Target, a WH1 domain-containing protein from Gnathostomata: MSETSICQARATVMLYDDANKKWVPSGNGPQVFSRVHIYHNPSNNTFRVVGRKIQQDQQVVINCPIAKGLKYNQATASFHQWRDMRQVWGLNFGSKEDAMLFANGMHHALEVLEGTASVGTAGPRPVNNGPSAEELEQQRR

Starting antibody Fv: VH: QVQLVQSGAEVKKPGASVKVSCKAFGYTFTDNGAHWVRQAPGQGLEWVGWINLFFDLTNYAQKFQGRVTMTRDTSISTAYMELSRLRSDDTAVYYCARGPDDYNAGDIWGQGTMVTVSS VL: DIQMTQSPSSVSASVGDRVTIACRASESIEKYLNWYQQRPGKAPQLLIYAASNLHSGVPSRFSGSGSGTDFTLTINSLQPEDFATYYCQQNLAIPYTFGGGTKLEIK

Computed backbone of the complex, before any changes:
Amino acid sequence: MSETSICQARATVMLYDDANKKWVPSGNGPQVFSRVHIYHNPSNNTFRVVGRKIQQDQQVVINCPIAKGLKYNQATASFHQWRDMRQVWGLNFGSKEDAMLFANGMHHALEVLEGTASVGTAGPRPVNNGPSAEELEQQRR
Amino acid sequence: QVQLVQSGAEVKKPGASVKVSCKAFGYTFTDNGAHWVRQAPGQGLEWVGWINLFFDLTNYAQKFQGRVTMTRDTSISTAYMELSRLRSDDTAVYYCARGPDDYNAGDIWGQGTMVTVSS
Amino acid sequence: DIQMTQSPSSVSASVGDRVTIACRASESIEKYLNWYQQRPGKAPQLLIYAASNLHSGVPSRFSGSGSGTDFTLTINSLQPEDFATYYCQQNLAIPYTFGGGTKLEIK
């Protein structure tokens, strides 16, 4: 069975640039909204976040497996963040409704993963899920 | 009490620059984006660009790219639009607008700033 | 750029009439369409977002419909304060283009 989208939302996909202590857009070219999905693969019960820009070349700007135990941080009502092995991801949602729908989808995926054996999770997770509220406030300045 | 208050009218010569300010009252400034829209006398609305006030990220309509700069100062809840190398067809009322559910929908508008470009 | 075409460019109607204004996008914009009202000498005001949702405080005589490329603003039971120019705007893709406007004149 191919993957099934369990939710979608409109958001700008962000990456945390730790060297400069700031969030930057993922992908090349102008900052535009992306359509971001949570896909479920029912054959092995895995989930990933995939996002494509709505306009231009429809560049993929995120393709991030959801690992068991991922800490999903709702830093604000419209900006959510988490870390994988290599990067800190952020979603700046186009509306609070989209943010809530995506968070519900993420929590659903994480609940399903907690109920299953861990499948190929990469090494130890970082204890830090991204910049604190204070660090995010600093970039706002 | 939510409102946007813009700076006053400007008269400029061709080749000059203008910087219009837009001060927010009654809401958390960085929770929304700021759009800039202009309207030449007797004409329709034209989108100039927007700024994400939280991340200081901008997008401009291509016709203004290279001539417009949008900035903000979060300490005083103020957004700015600067347009350089002015020409007579830049004569317009310039509006700022806030977006409530999306960076691109204007739910609250400033009163407008008339910029007149003449020799 | 996505072009937005409004029709008619002007309309004359009486208080109590039903008025319909059309907006067409040059390509699908799904439901990412806003409607604004601009009274003479005033800033625009949001009426409708996401094609059909009334903005807070907008009278229920206003309604919006459509998706894809064809959209409609309807005013039921026209009131004297409704004479204004109406603009659609797509907000799917930058630049977030406006239609050319429809001037509504009260007879």

Binder residues are marked HC (heavy chain) or LC (light chain), unmarked residues belong to the target, and numbering is sequential along each chain. All structures, and all verdicts on whether binding rose, fell or held, were computed rather than measured.

In the starting model, HC Phe55 of CDR-H2 lay against a largely hydrophobic patch formed by Met14, Trp23, Phe79, Asn92, Leu136 and Gln139, with HC Phe54 and HC Leu57 packed nearby. CDR-H3 reached Arg10, Phe33 and Ser95. The light chain met Arg10, Val32, Ile54 and Gln55, and LC Glu30 formed a salt bridge with Arg35.

## Mutant 1: HC p.Gly33Asp/LC p.Tyr96Phe

HC Gly33 in CDR-H1 had no lasting contact with the target, and LC Tyr96 in CDR-L3 only grazed Phe33. The pair came out ahead in the prediction and became the working design.

LC Phe96 now packed against Phe33, as did HC Trp50, and HC Tyr103 gained a hydrogen bond to Glu97. Removing the hydroxyl may have let the aromatic rings settle together. HC Asp33 made no steady contact, but an indirect contribution could not be excluded.

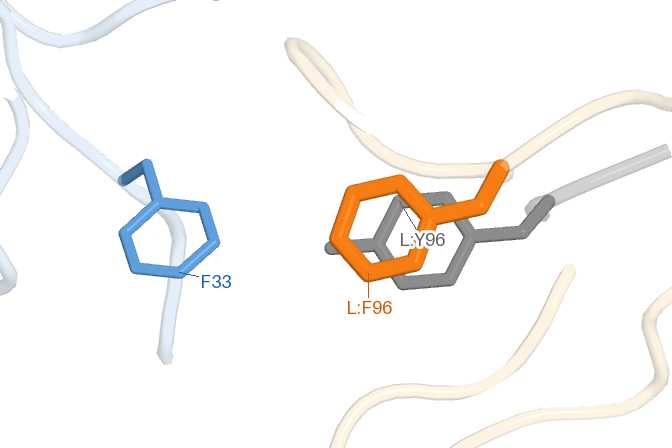
LC p.Tyr96Phe beside Phe33, with the old side chain gray, the new one orange and the target residue blue. Only one of the repeated predictions is pictured each time, with dashes for its possible hydrogen bonds; the discussion ignores those that don't recur across predictions.

## Mutant 2: HC p.Phe55Ile/p.Asn59Phe

HC Phe55 covered the patch around Trp23, while HC Asn59 touched Pro30 and Gln31 and hydrogen-bonded to the Gln31 backbone. The result was a predicted loss, and neither mutation was kept.

The pose shifted. HC Ile55 retained only Trp23 and Phe79, and HC Phe59 lay against Thr12 and Gln31 without the hydrogen bond. Isoleucine probably covered the patch less well than a flat ring, though either mutation could have been responsible.

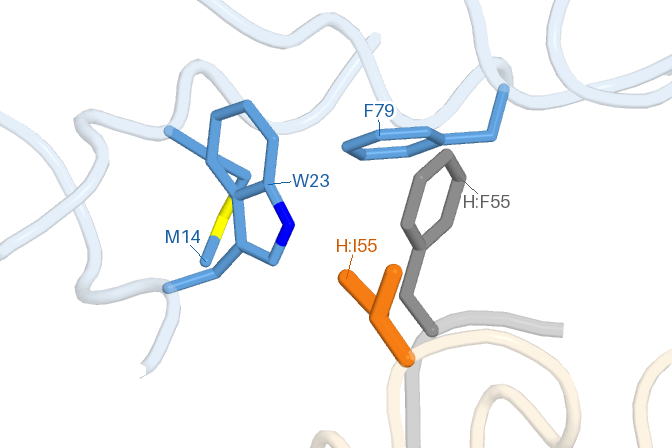
HC p.Phe55Ile with Met14, Trp23 and Phe79, the old binder superposed on the new pose.

## Mutant 3: LC p.Ile94Thr

LC Ile94 in CDR-L3 rested on Val32. Threonine gave a predicted gain and was carried forward.

LC Thr94 merely brushed Gln31 and Val32, so the contacts did not explain the gain. A smaller side chain may simply have fitted this spot more easily.

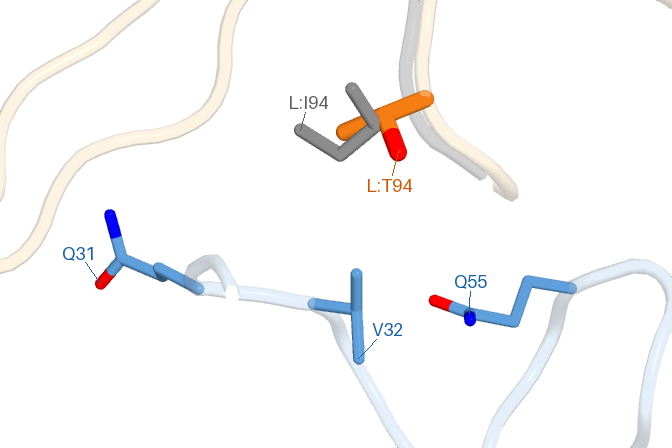
LC p.Ile94Thr with Gln31, Val32 and Gln55.

## Mutant 4: HC p.Thr30Gln/p.Thr58Asn/LC p.Thr94Pro

HC Thr30 packed against Arg140, HC Thr58 shared a backbone hydrogen bond with Gln31, and LC Thr94 lightly touched Gln31 and Val32. This combination finished ahead in the prediction and became the working design.

LC Pro94 packed against Val32, and Gln55 gained contacts with LC Ile2, LC Glu27 and LC Ala93. HC Asn58 kept the backbone bond, while HC Gln30 scarcely reached Arg140. Proline may have stiffened CDR-L3 in a useful shape, but its effect was not isolated.

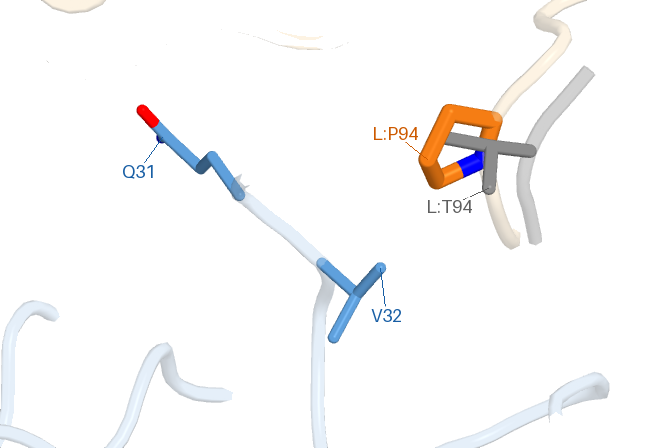
LC p.Thr94Pro next to Gln31 and Val32.

## Mutant 5: HC p.Gln30Ser/p.Phe54Leu/p.Asp102Phe

HC Gln30 grazed Arg140, HC Phe54 lay on Leu136 and Arg140, and HC Asp102 in CDR-H3 touched Lys96 and hydrogen-bonded to its backbone. A large predicted loss followed, leaving the working design unchanged.

None of the new residues held a steady contact, and CDR-H3 also lost bonds to Ser78 and Gly94. Leucine probably lacked the ring's reach, and a phenylalanine side chain could not replace aspartate's hydrogen bond. Their separate costs remained unknown.

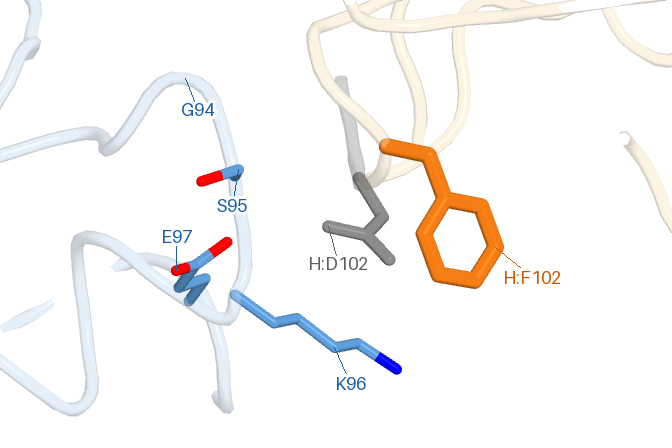
HC p.Asp102Phe with Gly94, Ser95, Lys96 and Glu97.

## Mutant 6: HC p.Phe54Tyr/LC p.Phe96Tyr

Each mutation added a hydroxyl to a packed ring: HC Phe54 on Leu136 and Arg140, and LC Phe96 on Phe33. The mutant fell far behind in the prediction and was dropped.

HC Tyr54 left its partners and only skimmed Thr76, while LC Tyr96 hardly touched Phe33. Burying a hydroxyl without a hydrogen-bond partner is costly, which may have mattered at either site.

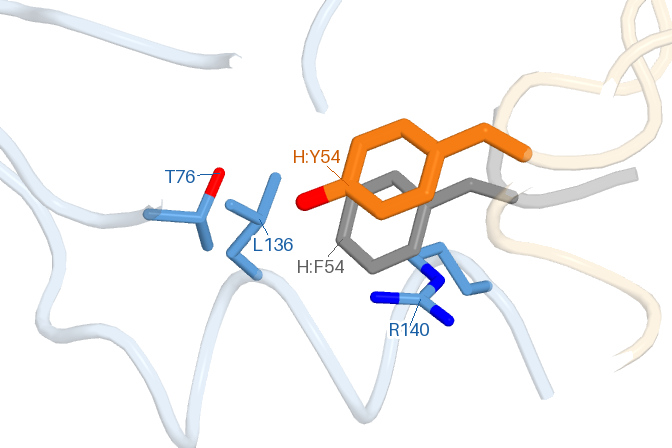
HC p.Phe54Tyr with Thr76, Leu136 and Arg140.

## Mutant 7: HC p.Gln30Asp/p.Asn52Ile/LC p.Leu92Met

HC Gln30 brushed Arg140, and HC Asn52 in CDR-H2 rested on Gln31. LC Leu92 touched Ile54 and bonded to Arg10 through its backbone. The prediction put this mutant behind the working design, which stayed.

HC Asp30 gained a salt bridge to Arg140 and the other two positions kept their contacts, but HC Asp102 lost Lys96 and LC Ile2 lost Gln55. The new charge pair apparently could not offset costs elsewhere, possibly including the bulkier HC Ile52.

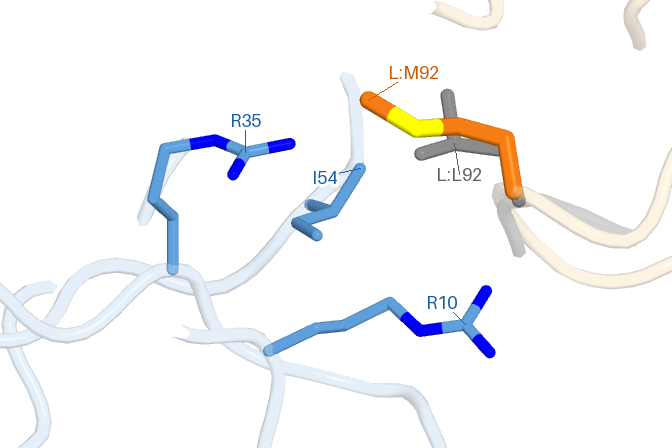
LC p.Leu92Met with Arg10, Arg35 and Ile54.

## Mutant 8: HC p.Asn59Ser

HC Asn59 sat against Pro30 and hydrogen-bonded to the Gln31 backbone. Shortening it brought a predicted loss, so asparagine stayed.

HC Ser59 kept both interactions. CDR-H3, however, lost hydrogen bonds to Ser78 and Gly94, and its bond to the Lys96 backbone passed from HC Asp102 to HC Asp101. Perhaps reaching Gln31 with a shorter side chain required an adjustment that spread across the interface.

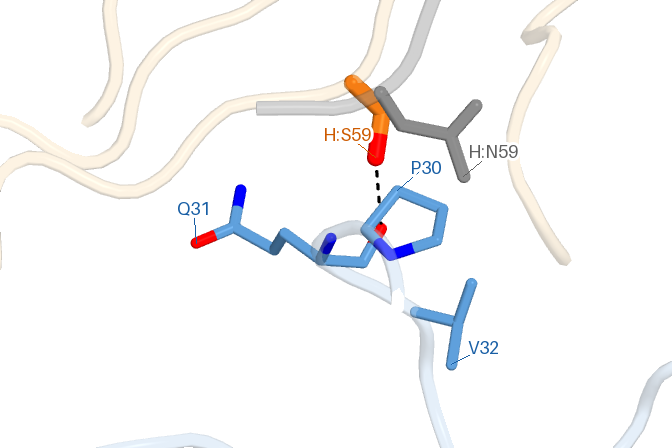
HC p.Asn59Ser beside Pro30, Gln31 and Val32.

## Mutant 9: HC p.Trp50Ile

HC Trp50 in CDR-H2 packed against Gln31 and Phe33. With isoleucine there, the design came out far behind in the prediction and was set aside.

HC Ile50 had no stable target contact, and CDR-H3 bonds to Ser78, Gly94 and Lys96 disappeared. The broad indole probably filled space that isoleucine could not, and helped seat the neighboring loop.

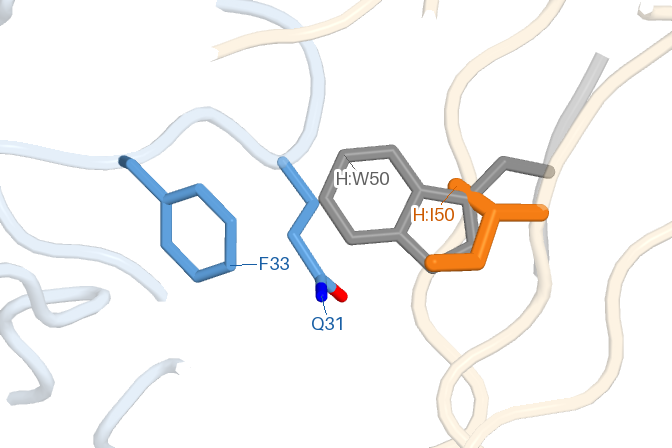
HC p.Trp50Ile with Gln31 and Phe33.

## Mutant 10: HC p.Leu57Tyr/p.Asn58Thr

HC Leu57 nestled among Met14, Pro25 and Gln31, and HC Asn58 bonded backbone to backbone with Gln31. The predicted loss was large, and the pair was discarded.

HC Tyr57 kept those neighbors and added hydrogen bonds to Thr12 and Asn92, while HC Thr58 preserved the backbone bond. Yet CDR-H3 lost bonds to Ser78 and Lys96. Since earlier working designs had carried HC Thr58, tyrosine's bulk was the likelier cause, though it was not tested alone.

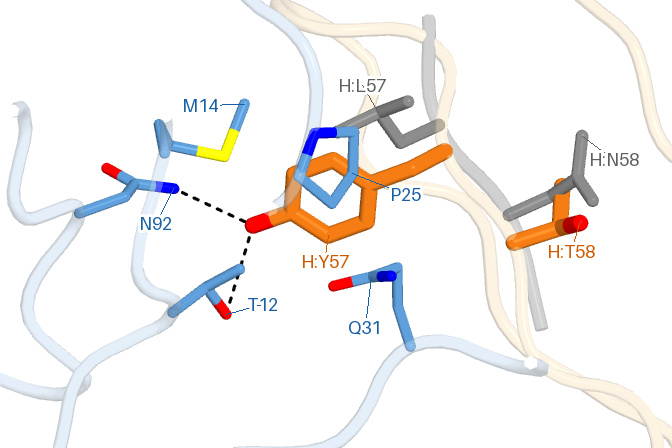
HC p.Leu57Tyr/p.Asn58Thr with Thr12, Met14, Pro25, Gln31 and Asn92.

## Mutant 11: HC p.Asn52Tyr/LC p.Asn91Trp

HC Asn52 touched Gln31, and the backbone of LC Asn91 hydrogen-bonded to Arg10. Introducing both aromatics left the mutant far behind in the prediction, and neither was retained.

The old contacts survived, HC Tyr52 added a hydrogen bond to Thr12, and LC Trp91 packed against Arg10. CDR-H3 again lost bonds to Ser78 and Lys96, suggesting that extra bulk won local contacts at the expense of overall fit.

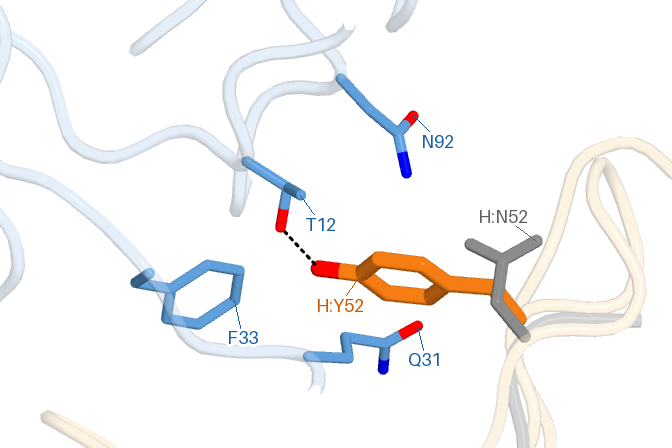
HC p.Asn52Tyr among Thr12, Gln31, Phe33 and Asn92.

## Mutant 12: LC p.Tyr32Trp/p.Phe96Ile

LC Tyr32 in CDR-L1 lay against Arg10, and LC Phe96 against Phe33. These mutations produced a large predicted loss and were not kept.

LC Trp32 still met Arg10, but LC Ile96 no longer held Phe33, and CDR-H3 lost interactions with Gly94 and Lys96. Removing the ring beside Phe33 was a plausible cause, although the larger tryptophan may have contributed.

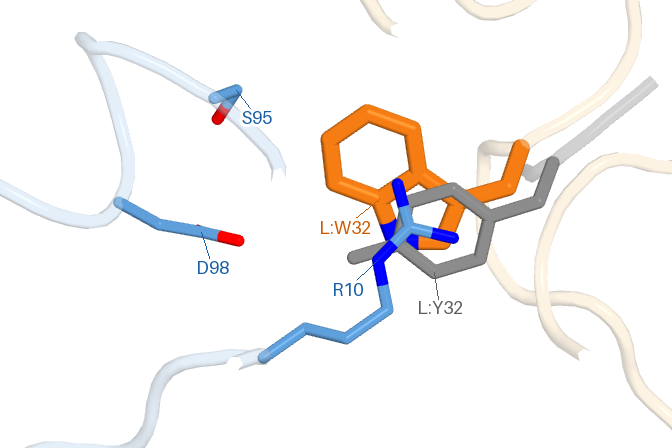
LC p.Tyr32Trp with Arg10, Ser95 and Asp98.

## Mutant 13: HC p.Asn52Leu

HC Asn52, resting on Gln31, was exchanged for a nonpolar residue of similar shape. This alone put the mutant far behind in the prediction, so the working design stood.

HC Leu52 still touched Gln31, but HC Phe54 lost Arg140 and CDR-H3 lost bonds to Ser78 and Lys96. The small polar amide may have supported the shape of CDR-H2, which would also fit the mutants containing isoleucine or tyrosine here.

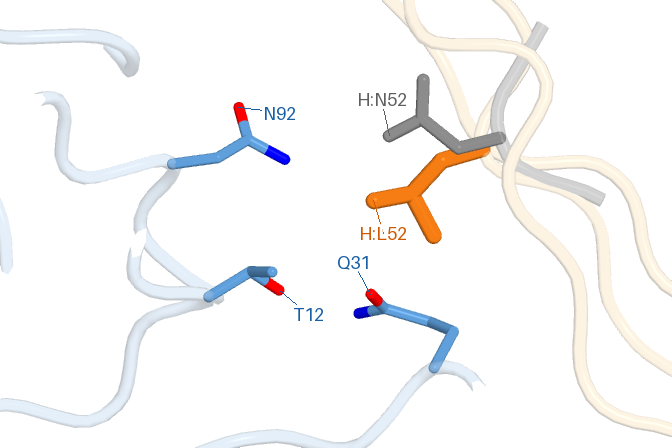
HC p.Asn52Leu with Thr12, Gln31 and Asn92.

## Mutant 14: HC p.Asn59Pro

HC Asn59 contacted Pro30 and hydrogen-bonded to the Gln31 backbone. Proline caused a large predicted loss and was rejected.

The complex could not be modelled with confidence, so no contacts could be assigned. Proline cannot donate a hydrogen bond and restricts the backbone, so it may have distorted the segment facing Gln31.

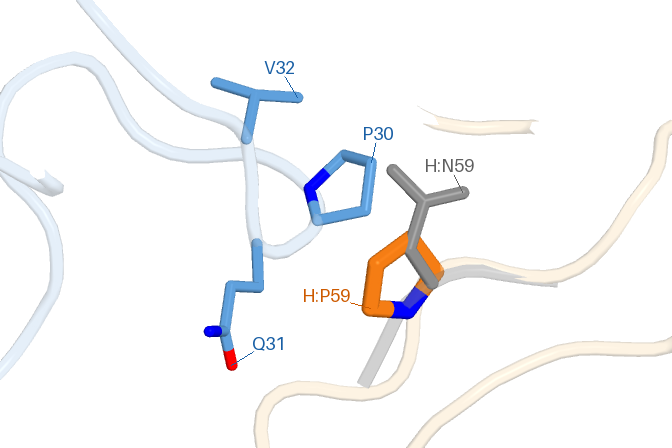
HC p.Asn59Pro with Pro30, Gln31 and Val32, the mutant overlaid on the earlier design's pose.

## The resulting design

The best design overall was mutant 4: VH: QVQLVQSGAEVKKPGASVKVSCKAFGYTFQDNDAHWVRQAPGQGLEWVGWINLFFDLNNYAQKFQGRVTMTRDTSISTAYMELSRLRSDDTAVYYCARGPDDYNAGDIWGQGTMVTVSS VL: DIQMTQSPSSVSASVGDRVTIACRASESIEKYLNWYQQRPGKAPQLLIYAASNLHSGVPSRFSGSGSGTDFTLTINSLQPEDFATYYCQQNLAPPFTFGGGTKLEIK

It carried HC p.Thr30Gln/p.Gly33Asp/p.Thr58Asn and LC p.Ile94Pro/p.Tyr96Phe. It came out far ahead of the start in the prediction, with a confidently modelled interface.

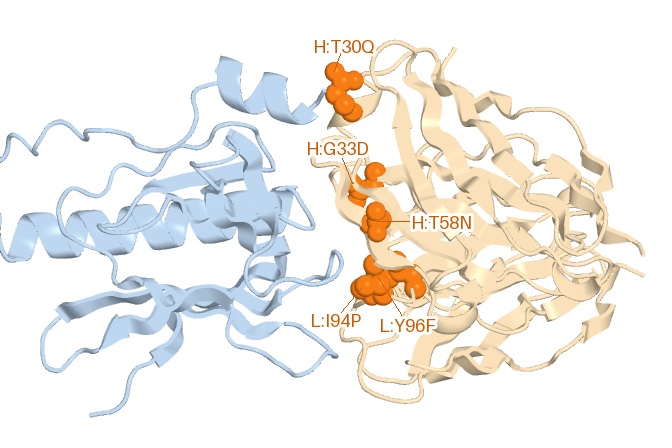
The whole final complex, with the target pale blue, the binder pale orange and side chains that differ from the start as orange spheres.

The predictions favored aromatic packing in two places: HC Phe54 and HC Phe55 over the surface spanning Trp23, Phe79 and Leu136, and HC Trp50 with LC Phe96 around Phe33. Of these, only HC Trp50 was tested alone. Near Gln31 they favored asparagine at HC 52 and HC 59 and, less certainly, leucine at HC 57. Beside Val32, a compact threonine or proline suited LC 94.

The favored design also held polar contacts from HC Asp101, HC Asp102 and HC Tyr103 to Ser78 and the stretch from Gly94 to Glu97, some of which vanished in most losing mutants. The predictions argued against trading the packed rings for aliphatic or hydroxyl-bearing side chains, adding bulk near Gln31, or placing proline at HC 59. An extra hydrogen bond or salt bridge brought no predicted gain when CDR-H3 lost part of its hold.